Designing an antibody Fv against a Malacalcyonacea protein

A surface that mixes positive charges, polar amides and exposed hydrophobic side chains poses an awkward chemical problem. A binder has to cover the greasy parts while replacing the water it strips from the polar ones. The site studied here, formed by loops and strands, was such a surface. It belonged to a partial protein sequence from Malacalcyonacea, possibly a single domain.

Target sequence: MENGKIRDNQITASTQHNYGHRAPNGRLNFRAGSGRTGAWSSLRNDRNQWLQVDFQRSTIITGISTQGRTDCCNQFIQSYTISFSDDGKNFRSYKPGGMLKVFRGNSDRSSIVNRVVTPSIKARFIRIHPRVFHHHISMRAEFYGCSY

Starting antibody Fv: VH: QVQLTESGPGLVAPSQSLSITCTVSGFSLTTYEVHWVRQPPGKGLEWLVVIMSQGDESYNSALKSRLSISKDNSKSQVFLKMNSLQTDDTAMYYCARNDGMDYWGQGTTLTVSS VL: DIELTQSPATLSVTPGDSVSLSCRASQSVYKQLHWYQQKSHESPRLLIKYASTLESGIPSRFSGSGSGTDFTLSINSVETEDFGMYFCQQSAGLPDTFGGGTKLEIK

Co-folded model of the target and the binder:
């Protein structure tokens, strides 16, 4: 996401606060400017929000990094879950050992928090589902792994 | 106008199964989660289950083996099933929407009695 | 599961008194705690969401505070329509859970 190999049209969200908070702002280390805020921000603060990446091919995901909103407002997610799909329509929740994995997220708006995904996820589409948030659901993210 | 309405059998014999329907209007089941909550007579609220907008389910740990939830997004209906009913399952059953349950149904009474 | 302990179980007050109701979580729920009011023969009504955000249409005499494990619902100058049951509920950990409730009754 950060290096631009994932194009803006591959990054979508459930909702966004307005156009200035749009899903492509959710790239790791994204900085505000030109009518864009320093993260993706949802319209509503509830458990039904997500940020999605379409890798356009099957990708093995082994790690996730998250950041909060850089430009203002002390906004970040404190925990999240993951879902994934091969077709963009039918998503499965990440449940290692049969239990929904709740990843611990950020505790400030600027630090990068890294999490290992074990066992790895093999999918084309991945969604981050914020669970606990500080002030507002706002985030930047990156996914690590390999495509094939 | 956001509305939720529960409908159920009212009276059921022990060991039978419960099936209750929550019919919603004024919002989409693809946007908001829906919960089931029960209240035995004279007692507090007991959270039973949630179905998330994308279809994920989470159950009360003590009741998980007896509960199931499903929904039909096109009919705006959420379905609760509970197996192996006992007399202590007698309660008012509510459906409610959202995280921070901002809209509740009127509830439907279930009595489990021989 | 995250247990929520509400205290006191019953609070007897005179209209005009100011009161505080406590909700304590067995582990951190951050700010993912909600408060409900239930009057006799009625469905519960959301008062406060996310620890401190007043729900639309709720009188300003209600307020919420706290984060982590300790939360308080405050009512400034209790009115006669405020008597009833009060419940807290957390949504930070699955499954969601309710507290046991506090009964606010006339002295």
């Amino acid at each position: 996401m950060e290096n631009g190999k994932i194009r803006d049209n591959q990054i979508t969200a459930s909702t966004q606060h307005n156009y200035g908070h749009r899903a492509p702002n959710g790239r790791l280390n994204f900085r505000a400017g030109s009518g864009r805020t320093g993260a993706w921000s949802s319209l509503r603060n509830d458990r039904n929000q997500w940020l999605q990446v379409d890798f356009q091919r099957s990708t093995i995901i082994t790690g996730i990094s998250t950041q909060g909103r850089t430009d203002c407002c002390n906004q970040f997610i404190q925990s999240y879950t993951i879902s994934f799909s091969d077709d963009g329509k039918n998503f499965r929740s990440y449940k290692p050992g049969g239990m929904l994995k709740v990843f611990r997220g950020n505790s400030d708006r600027s630090s990068i928090v890294n999490r290992v995904v074990t066992p790895s996820i093999k999918a084309r589409f991945i969604r981050i589902h914020p669970r606990v948030f500080h002030h507002h659901i706002s985030m930047r993210a990156e996914f690590y792994g390999c495509s094939y | 106008q956001v509305q939720l309405t529960e409908s159920g059998p009212g009276l059921v014999a022990p060991s039978q199964s419960l099936s209750i329907t929550c019919t919603v209007s004024g919002f989409s089941l693809t946007t908001y989660e829906v919960h089931w909550v029960r209240q035995p007579p004279g007692k507090g609220l007991e959270w039973l289950v949630v179905i998330m907008s994308q279809g994920d389910e989470s159950y009360n740990s003590a009741l998980k083996s007896r509960l199931s939830i499903s929904k039909d997004n096109s009919k705006s209906q959420v379905f609760l099933k509970m197996n192996s009913l006992q007399t202590d399952d007698t309660a008012m059953y509510y459906c409610a929407r959202n995280d921070g349950m901002d809209y509740w149904g009127q509830g439907t009474t279930l009595t489990v009695s021989s | 599961d995250i247990e929520l302990t509400q205290s006191p179980a019953t609070l007897s007050v005179t209209p005009g008194d100011s009161v505080s109701l406590s909700c304590r979580a067995s582990q951190s729920v951050y700010k993912q705690l909600h408060w409900y009011q239930q009057k006799s023969h009625e469905s519960p009504r959301l008062l406060i969401k996310y620890a401190s955000t007043l729900e639309s249409g709720i009188p300003s005499r209600f307020s919420g505070s706290g984060s982590g494990t300790d939360f308080t619902l405050s009512i400034n100058s209790v009115e006669t329509e405020d008597f009833g049951m009060y419940f807290c509920q957390q949504s930070a950990g699955l499954p969601d859970t309710f507290g046991g409730g506090t009964k606010l009754e006339i002295k």

All structures and binding effects came from a structure prediction model, so they are plausible guesses and were never measured. Residues are numbered sequentially along each chain, not by an antibody convention, and the binder's are marked heavy or light. Each variant was made from the best design so far, called the parent, and compared with it.

In the starting model, heavy E33, heavy D99 and light D96 formed salt bridges with target R47, while heavy E33 and heavy S53 hydrogen-bonded to target N48 in the same loop. On the target's strands, light Y30 lay against Q78 and V132, and light Y50 against F133.

1. The edits light A92P and light D96P placed two prolines in CDR-L3. Light A92 had grazed target R131 and V132, and light D96 had formed a salt bridge with target R47. The variant ranked far worse and was dropped. It could not be placed reliably on the target. Losing the carboxylate or constraining the loop's backbone could each have been responsible, and the paired edits left these causes entangled.

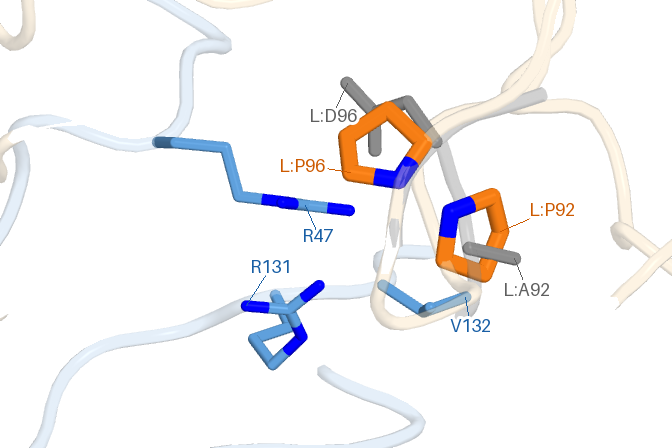
Light A92P and light D96P near target R47, R131 and V132, with old side chains in gray, new ones in orange and target residues in blue. The close-ups each come from a single predicted structure, whose polar contacts are dashed; the text counts only contacts that most of the models share.

2. Heavy Y32N exchanged a CDR-H1 ring, in faint contact with target R44 and N48, for a small amide. Predicted affinity was higher, and this variant became the parent. Heavy N32 itself only brushed target N48, but the heavy T31 backbone and heavy N98 gained hydrogen bonds to that residue, and heavy D56 gained a salt bridge with target K95. Heavy S53 stopped packing against target N48, and the light S91 backbone lost its bond to target R47. The smaller side chain may have let its neighbours settle into better polar contacts.

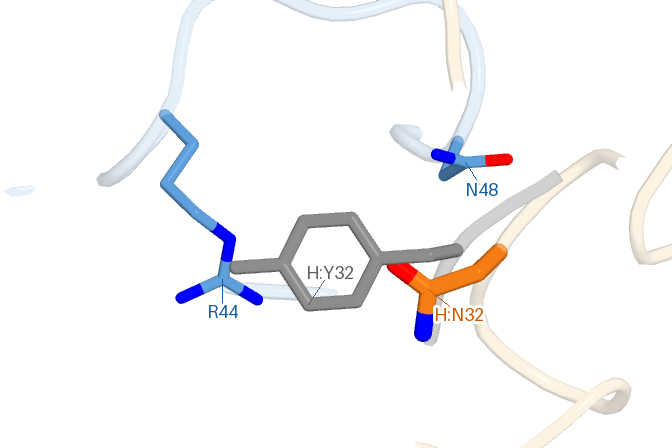
Heavy Y32N beside target R44 and N48.

3. In CDR-H2, heavy S53K replaced a serine that had hydrogen-bonded to target N48. The edit was predicted to impair binding severely, so the parent stayed. No dependable binding geometry emerged. A long, positive lysine probably fitted poorly where a short hydroxyl had served, especially so near the positive target R47.

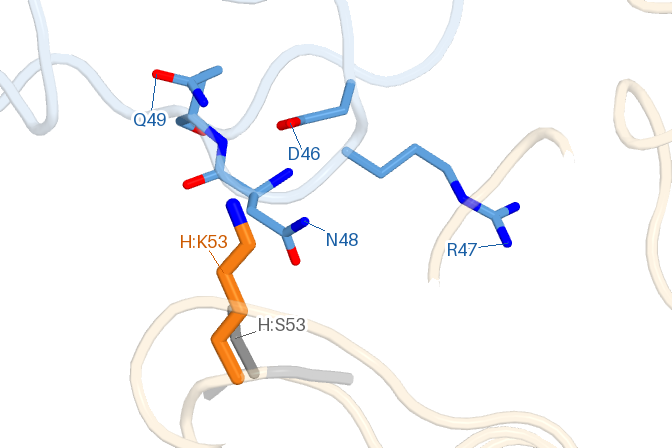
Heavy S53K, laid onto the parent's pose, with target D46, R47, N48 and Q49.

4. Heavy T31E put an acid at a CDR-H1 position whose backbone had hydrogen-bonded to target N48. The variant ranked about level with the parent and was not kept. The bond survived, as expected for one made by the main chain. The light S91 backbone regained its bond to target R47 and light L94 packed against target V102, without evident benefit.

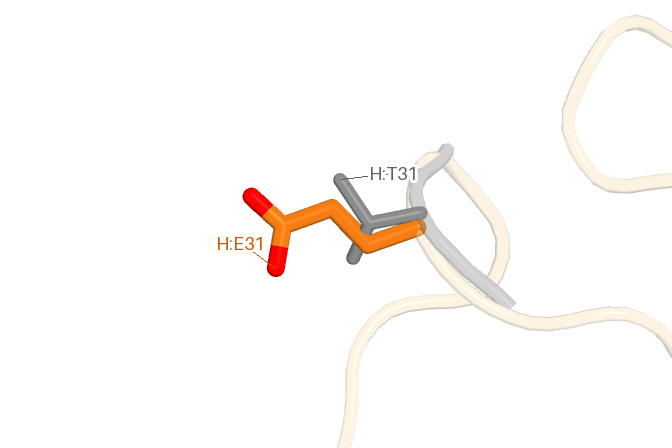
Heavy T31E, with no target residue close enough to be drawn.

5. Light S91Y enlarged a CDR-L3 serine that had made only glancing contact with target R47 and R131. Predicted affinity was far lower, and the edit was discarded. The model found no trustworthy arrangement of the complex. A likely explanation was that the ring crowded the space where the antibody received target R47.

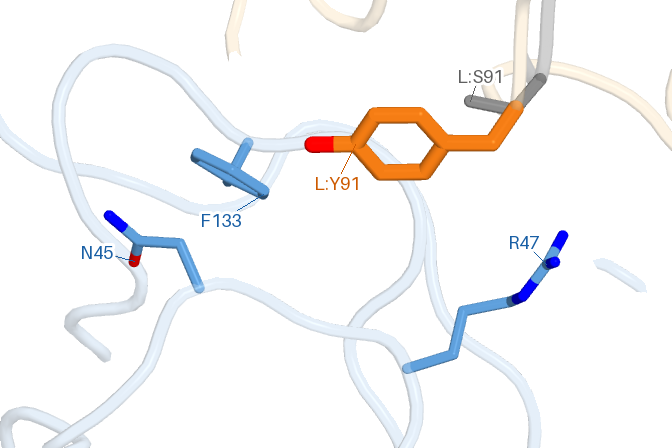
Light S91Y with target N45, R47 and F133.

6. Light K31E reversed the charge of a CDR-L1 residue that had no consistent contact with the target. Predicted binding was essentially unchanged, and the parent was retained. The glutamate did form a hydrogen bond to target H134. At an exposed edge, such a bond may gain little over the bonds to water that it replaces.

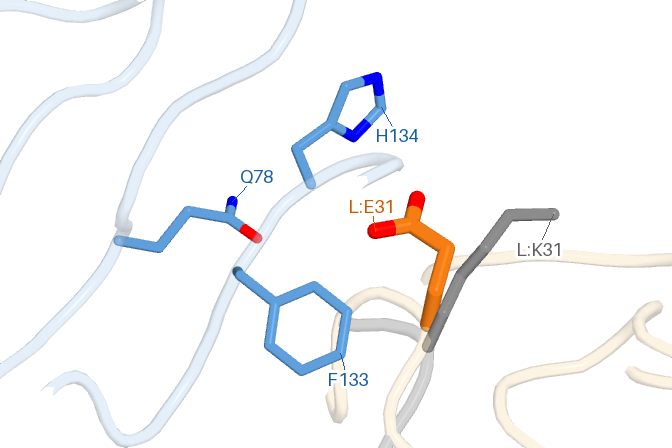
Light K31E near target Q78, F133 and H134.

7. Light A92S added a hydroxyl to a CDR-L3 alanine that had just reached target V132. The ranking hardly moved, so the edit was left behind. The serine skimmed target R131 and V132 without hydrogen-bonding to them, suggesting that either small side chain fitted here.

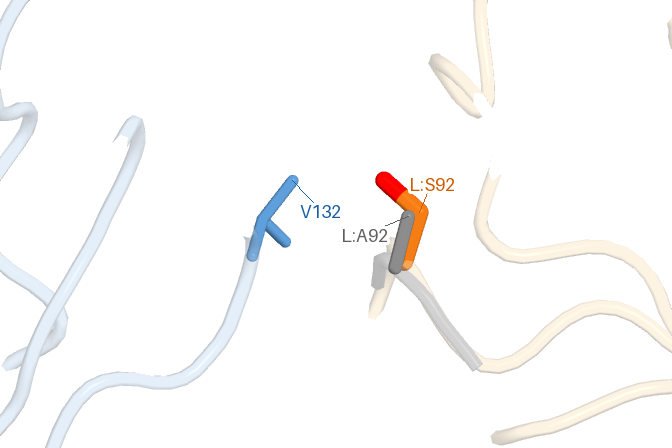
Light A92S beside target V132.

8. This variant combined heavy D99V in CDR-H3 with light K31E. In the parent, heavy D99 had packed against target R47, without the salt bridge seen at the start, and light K31 had no regular partner. The pair was predicted to improve binding, and both edits were carried forward. Heavy V99 still lay against target R47, while light E31 lightly touched target Q78, F133 and H134. Heavy M52 lost its packing against target R47, and light Q32 its bond to the target R131 backbone. Because light K31E alone had been neutral, the valine probably mattered, alone or in combination. It may have suited the arginine's hydrocarbon stem while other acids satisfied the charge.

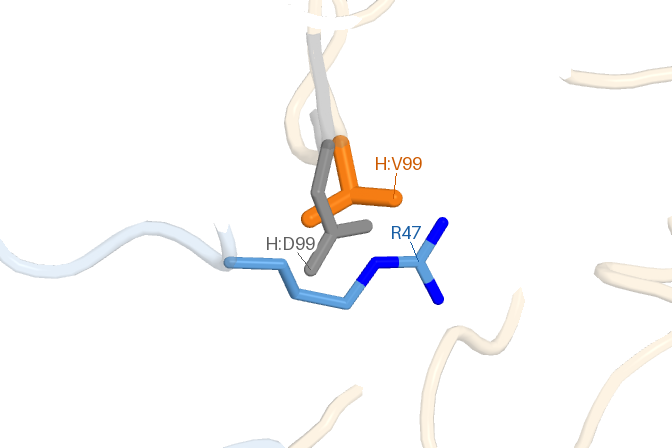
Heavy D99V next to target R47.

9. Light P95L replaced a CDR-L3 proline that had made no lasting contact with the target. The variant ranked better and took over as parent. The leucine made no lasting contact either, but the light G93 backbone gained a hydrogen bond to target R131, and light L94 packed against target V102. Removing the proline's constraint presumably let the loop present these neighbours more favorably.

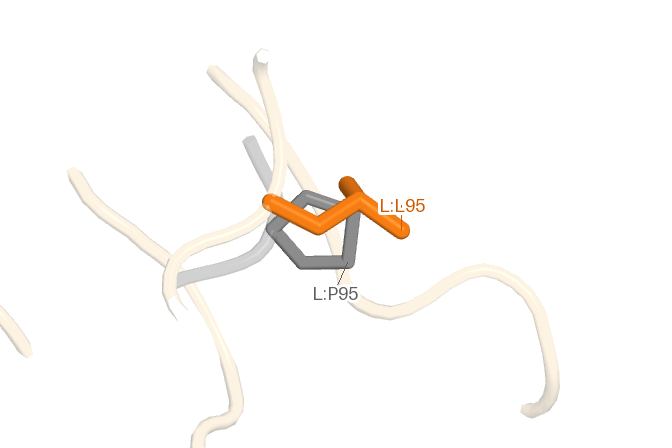
Light P95L, with no target residue near enough to appear.

10. Heavy N32Y and heavy V99D restored two starting residues. Heavy N32 had brushed target N48, and heavy V99 had rested against target R47. Predicted affinity was lower, and the parent stood. The tyrosine grazed target R44, D46 and N48, the aspartate both packed and formed a salt bridge with target R47, and light Q32 recovered its bond to the target R131 backbone. The contacts alone did not explain the decline. The ring's bulk or the cost of burying another acid might have outweighed them.

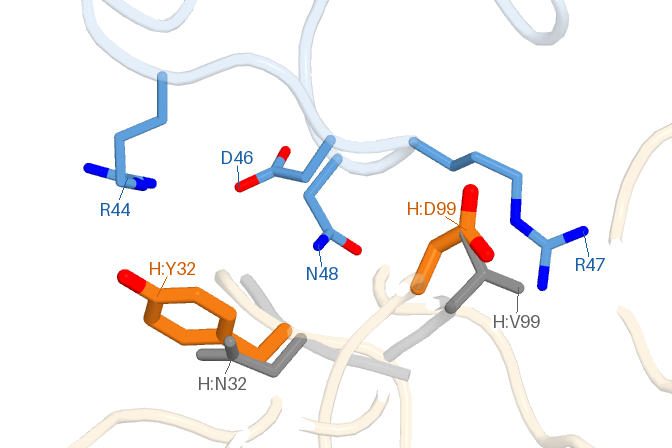
Heavy V99D and heavy N32Y with target R44, D46, R47 and N48.

11. Heavy T31E was tried on the newer parent, where the threonine's backbone still bonded to target N48. It made no appreciable difference to the ranking and was not adopted. The backbone bond persisted, and heavy Q54 gained a hydrogen bond to target H129. As in variant 4, the side chain seemed to matter little.

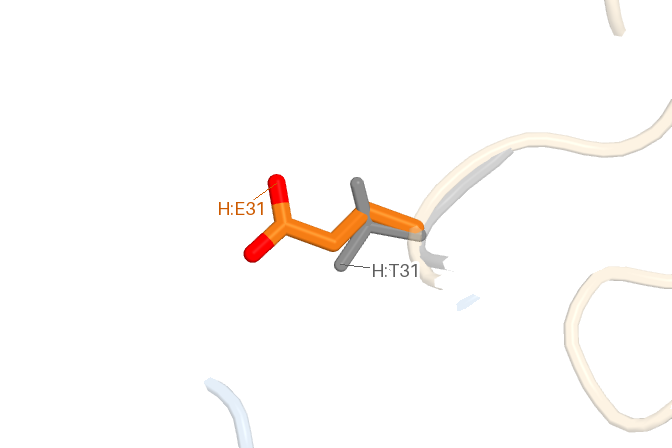
Heavy T31E, with no target residue within drawing range.

12. Heavy S58L put a hydrophobic side chain at a CDR-H2 position that had lacked a stable target contact. This edit was predicted to improve binding and joined the parent. The leucine made slight contact with target L100 and R131, while light L94 lost its packing against target V102. Extra nonpolar cover near target L100 was a plausible reason, though such faint contacts offered only weak evidence.

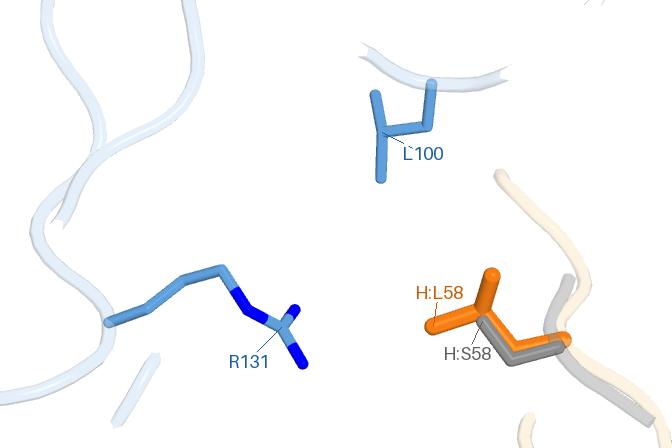
Heavy S58L near target L100 and R131.

13. Light Y50F in CDR-L2 came together with light L94M in CDR-L3. The tyrosine had packed against target F133 and hydrogen-bonded to the target N45 backbone, and the leucine had skimmed target V102 and R131. Predicted affinity stayed about the same, and neither edit was kept. The phenylalanine preserved the packing but lost the bond, while the methionine packed against target V102. Either both changes were minor, or a loss and a gain cancelled.

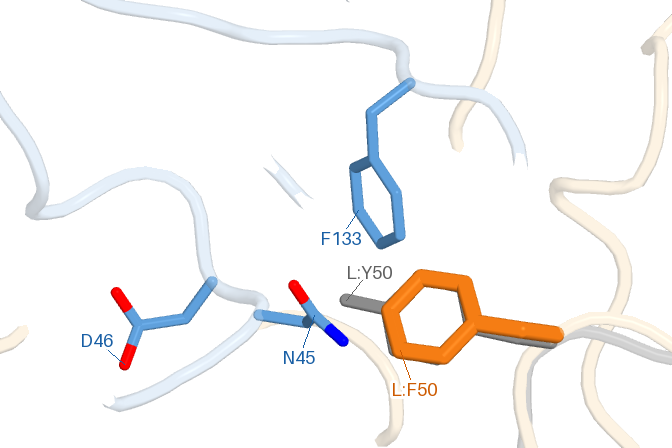
Light Y50F with target N45, D46 and F133.

14. Heavy N32E and heavy H35N altered CDR-H1, where the old residues had lightly touched target N48 and R47, respectively. The variant ranked worse and was set aside. Heavy E32 hydrogen-bonded to target N48 but sat close to the negative target D46, and heavy N35 had no steady contact. Heavy S53 and the heavy T31 backbone lost their bonds to target N48. Meanwhile, heavy Q54 gained packing against target H129, light Y50 against target N45, and the light L94 backbone bonded to target R131. Charge repulsion and disturbed bonding around target N48 may have outweighed these gains, although removing the histidine could also have contributed.

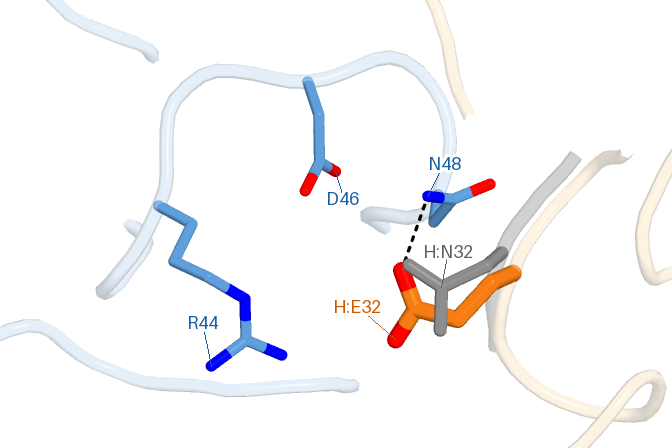
Heavy N32E near target R44, D46 and N48.

15. Heavy T31S removed a methyl group from the threonine whose backbone bonded to target N48. Variant and parent ranked about equally, so the parent remained. The bond was preserved, and heavy Q54 packed against target H129. Threonine, glutamate and serine had all behaved alike here, consistent with a position that worked through its main chain.

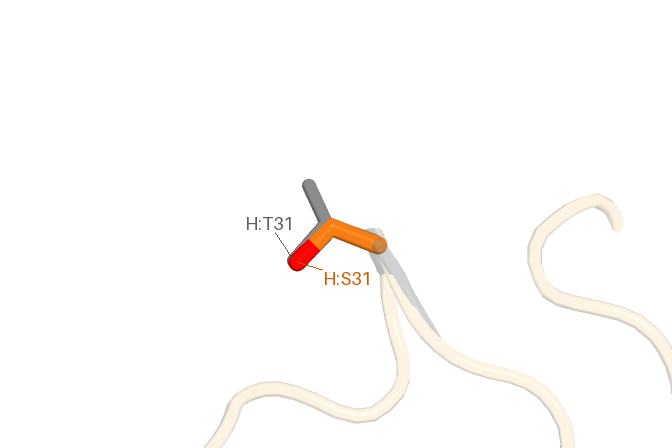
Heavy T31S, with no target residue close enough to show.

16. Heavy E33K reversed the charge of the CDR-H1 glutamate that had formed a salt bridge with target R47. Predicted affinity was much lower, and the edit was rejected. The model could no longer position the antibody with confidence. Turning an attraction to the arginine into a repulsion was the likely cause.

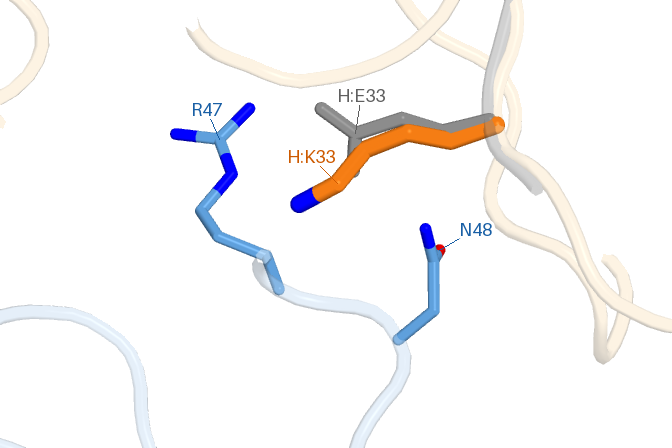
Heavy E33K, laid onto the parent's pose, with target R47 and N48.

The best design overall was variant 12, which carried heavy Y32N, S58L and D99V together with light K31E and P95L. It ranked far better than the start, and its interface was predicted with confidence.

Final sequence: VH: QVQLTESGPGLVAPSQSLSITCTVSGFSLTTNEVHWVRQPPGKGLEWLVVIMSQGDELYNSALKSRLSISKDNSKSQVFLKMNSLQTDDTAMYYCARNVGMDYWGQGTTLTVSS VL: DIELTQSPATLSVTPGDSVSLSCRASQSVYEQLHWYQQKSHESPRLLIKYASTLESGIPSRFSGSGSGTDFTLSINSVETEDFGMYFCQQSAGLLDTFGGGTKLEIK

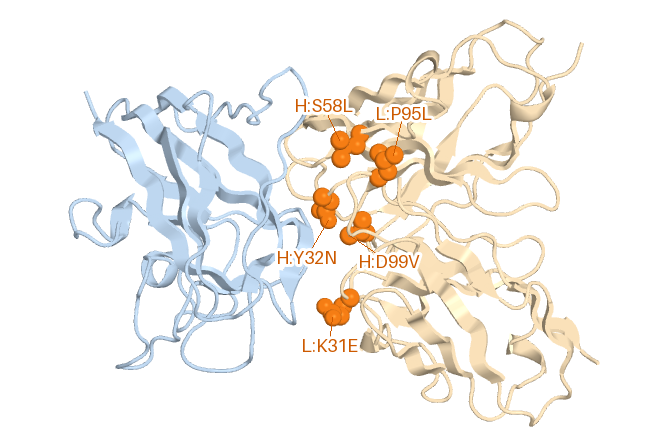
The whole final complex, with the target in pale blue, the binder in pale orange and the side chains that differ from the start as orange spheres.

The predictions favored a binder organized around target R47 and N48. The arginine was met by acids at heavy 33 and light 96, with a nonpolar valine alongside at heavy 99. The asparagine was held by hydrogen bonds from the compact polar residues heavy S53 and heavy N98 and from the backbone at heavy 31, where the side chain could vary. A small, neutral amide was preferred at heavy 32, and heavy D56 supplied an acid for target S93 and K95.

On the target's strands, the favored model placed aromatic rings at light 30, against target Q78 and V132, and at light 50, against target F133. Light Q32 packed against target V132 and bonded to the target F133 backbone, while light E31 bonded to target H134. Light 30, light 32, heavy 56 and heavy 98 were never edited, so their roles rested on modelled contacts alone. Leucines at heavy 58 and light 95 were favored despite little or no direct contact.

The predictions argued most clearly against lysine at heavy 33 or heavy 53 and a bulky ring at light 91. They also disfavored paired prolines at light 92 and light 96, and an acid at heavy 32, near target D46, combined with loss of heavy H35. An added hydrogen bond or salt bridge did not reliably raise predicted affinity.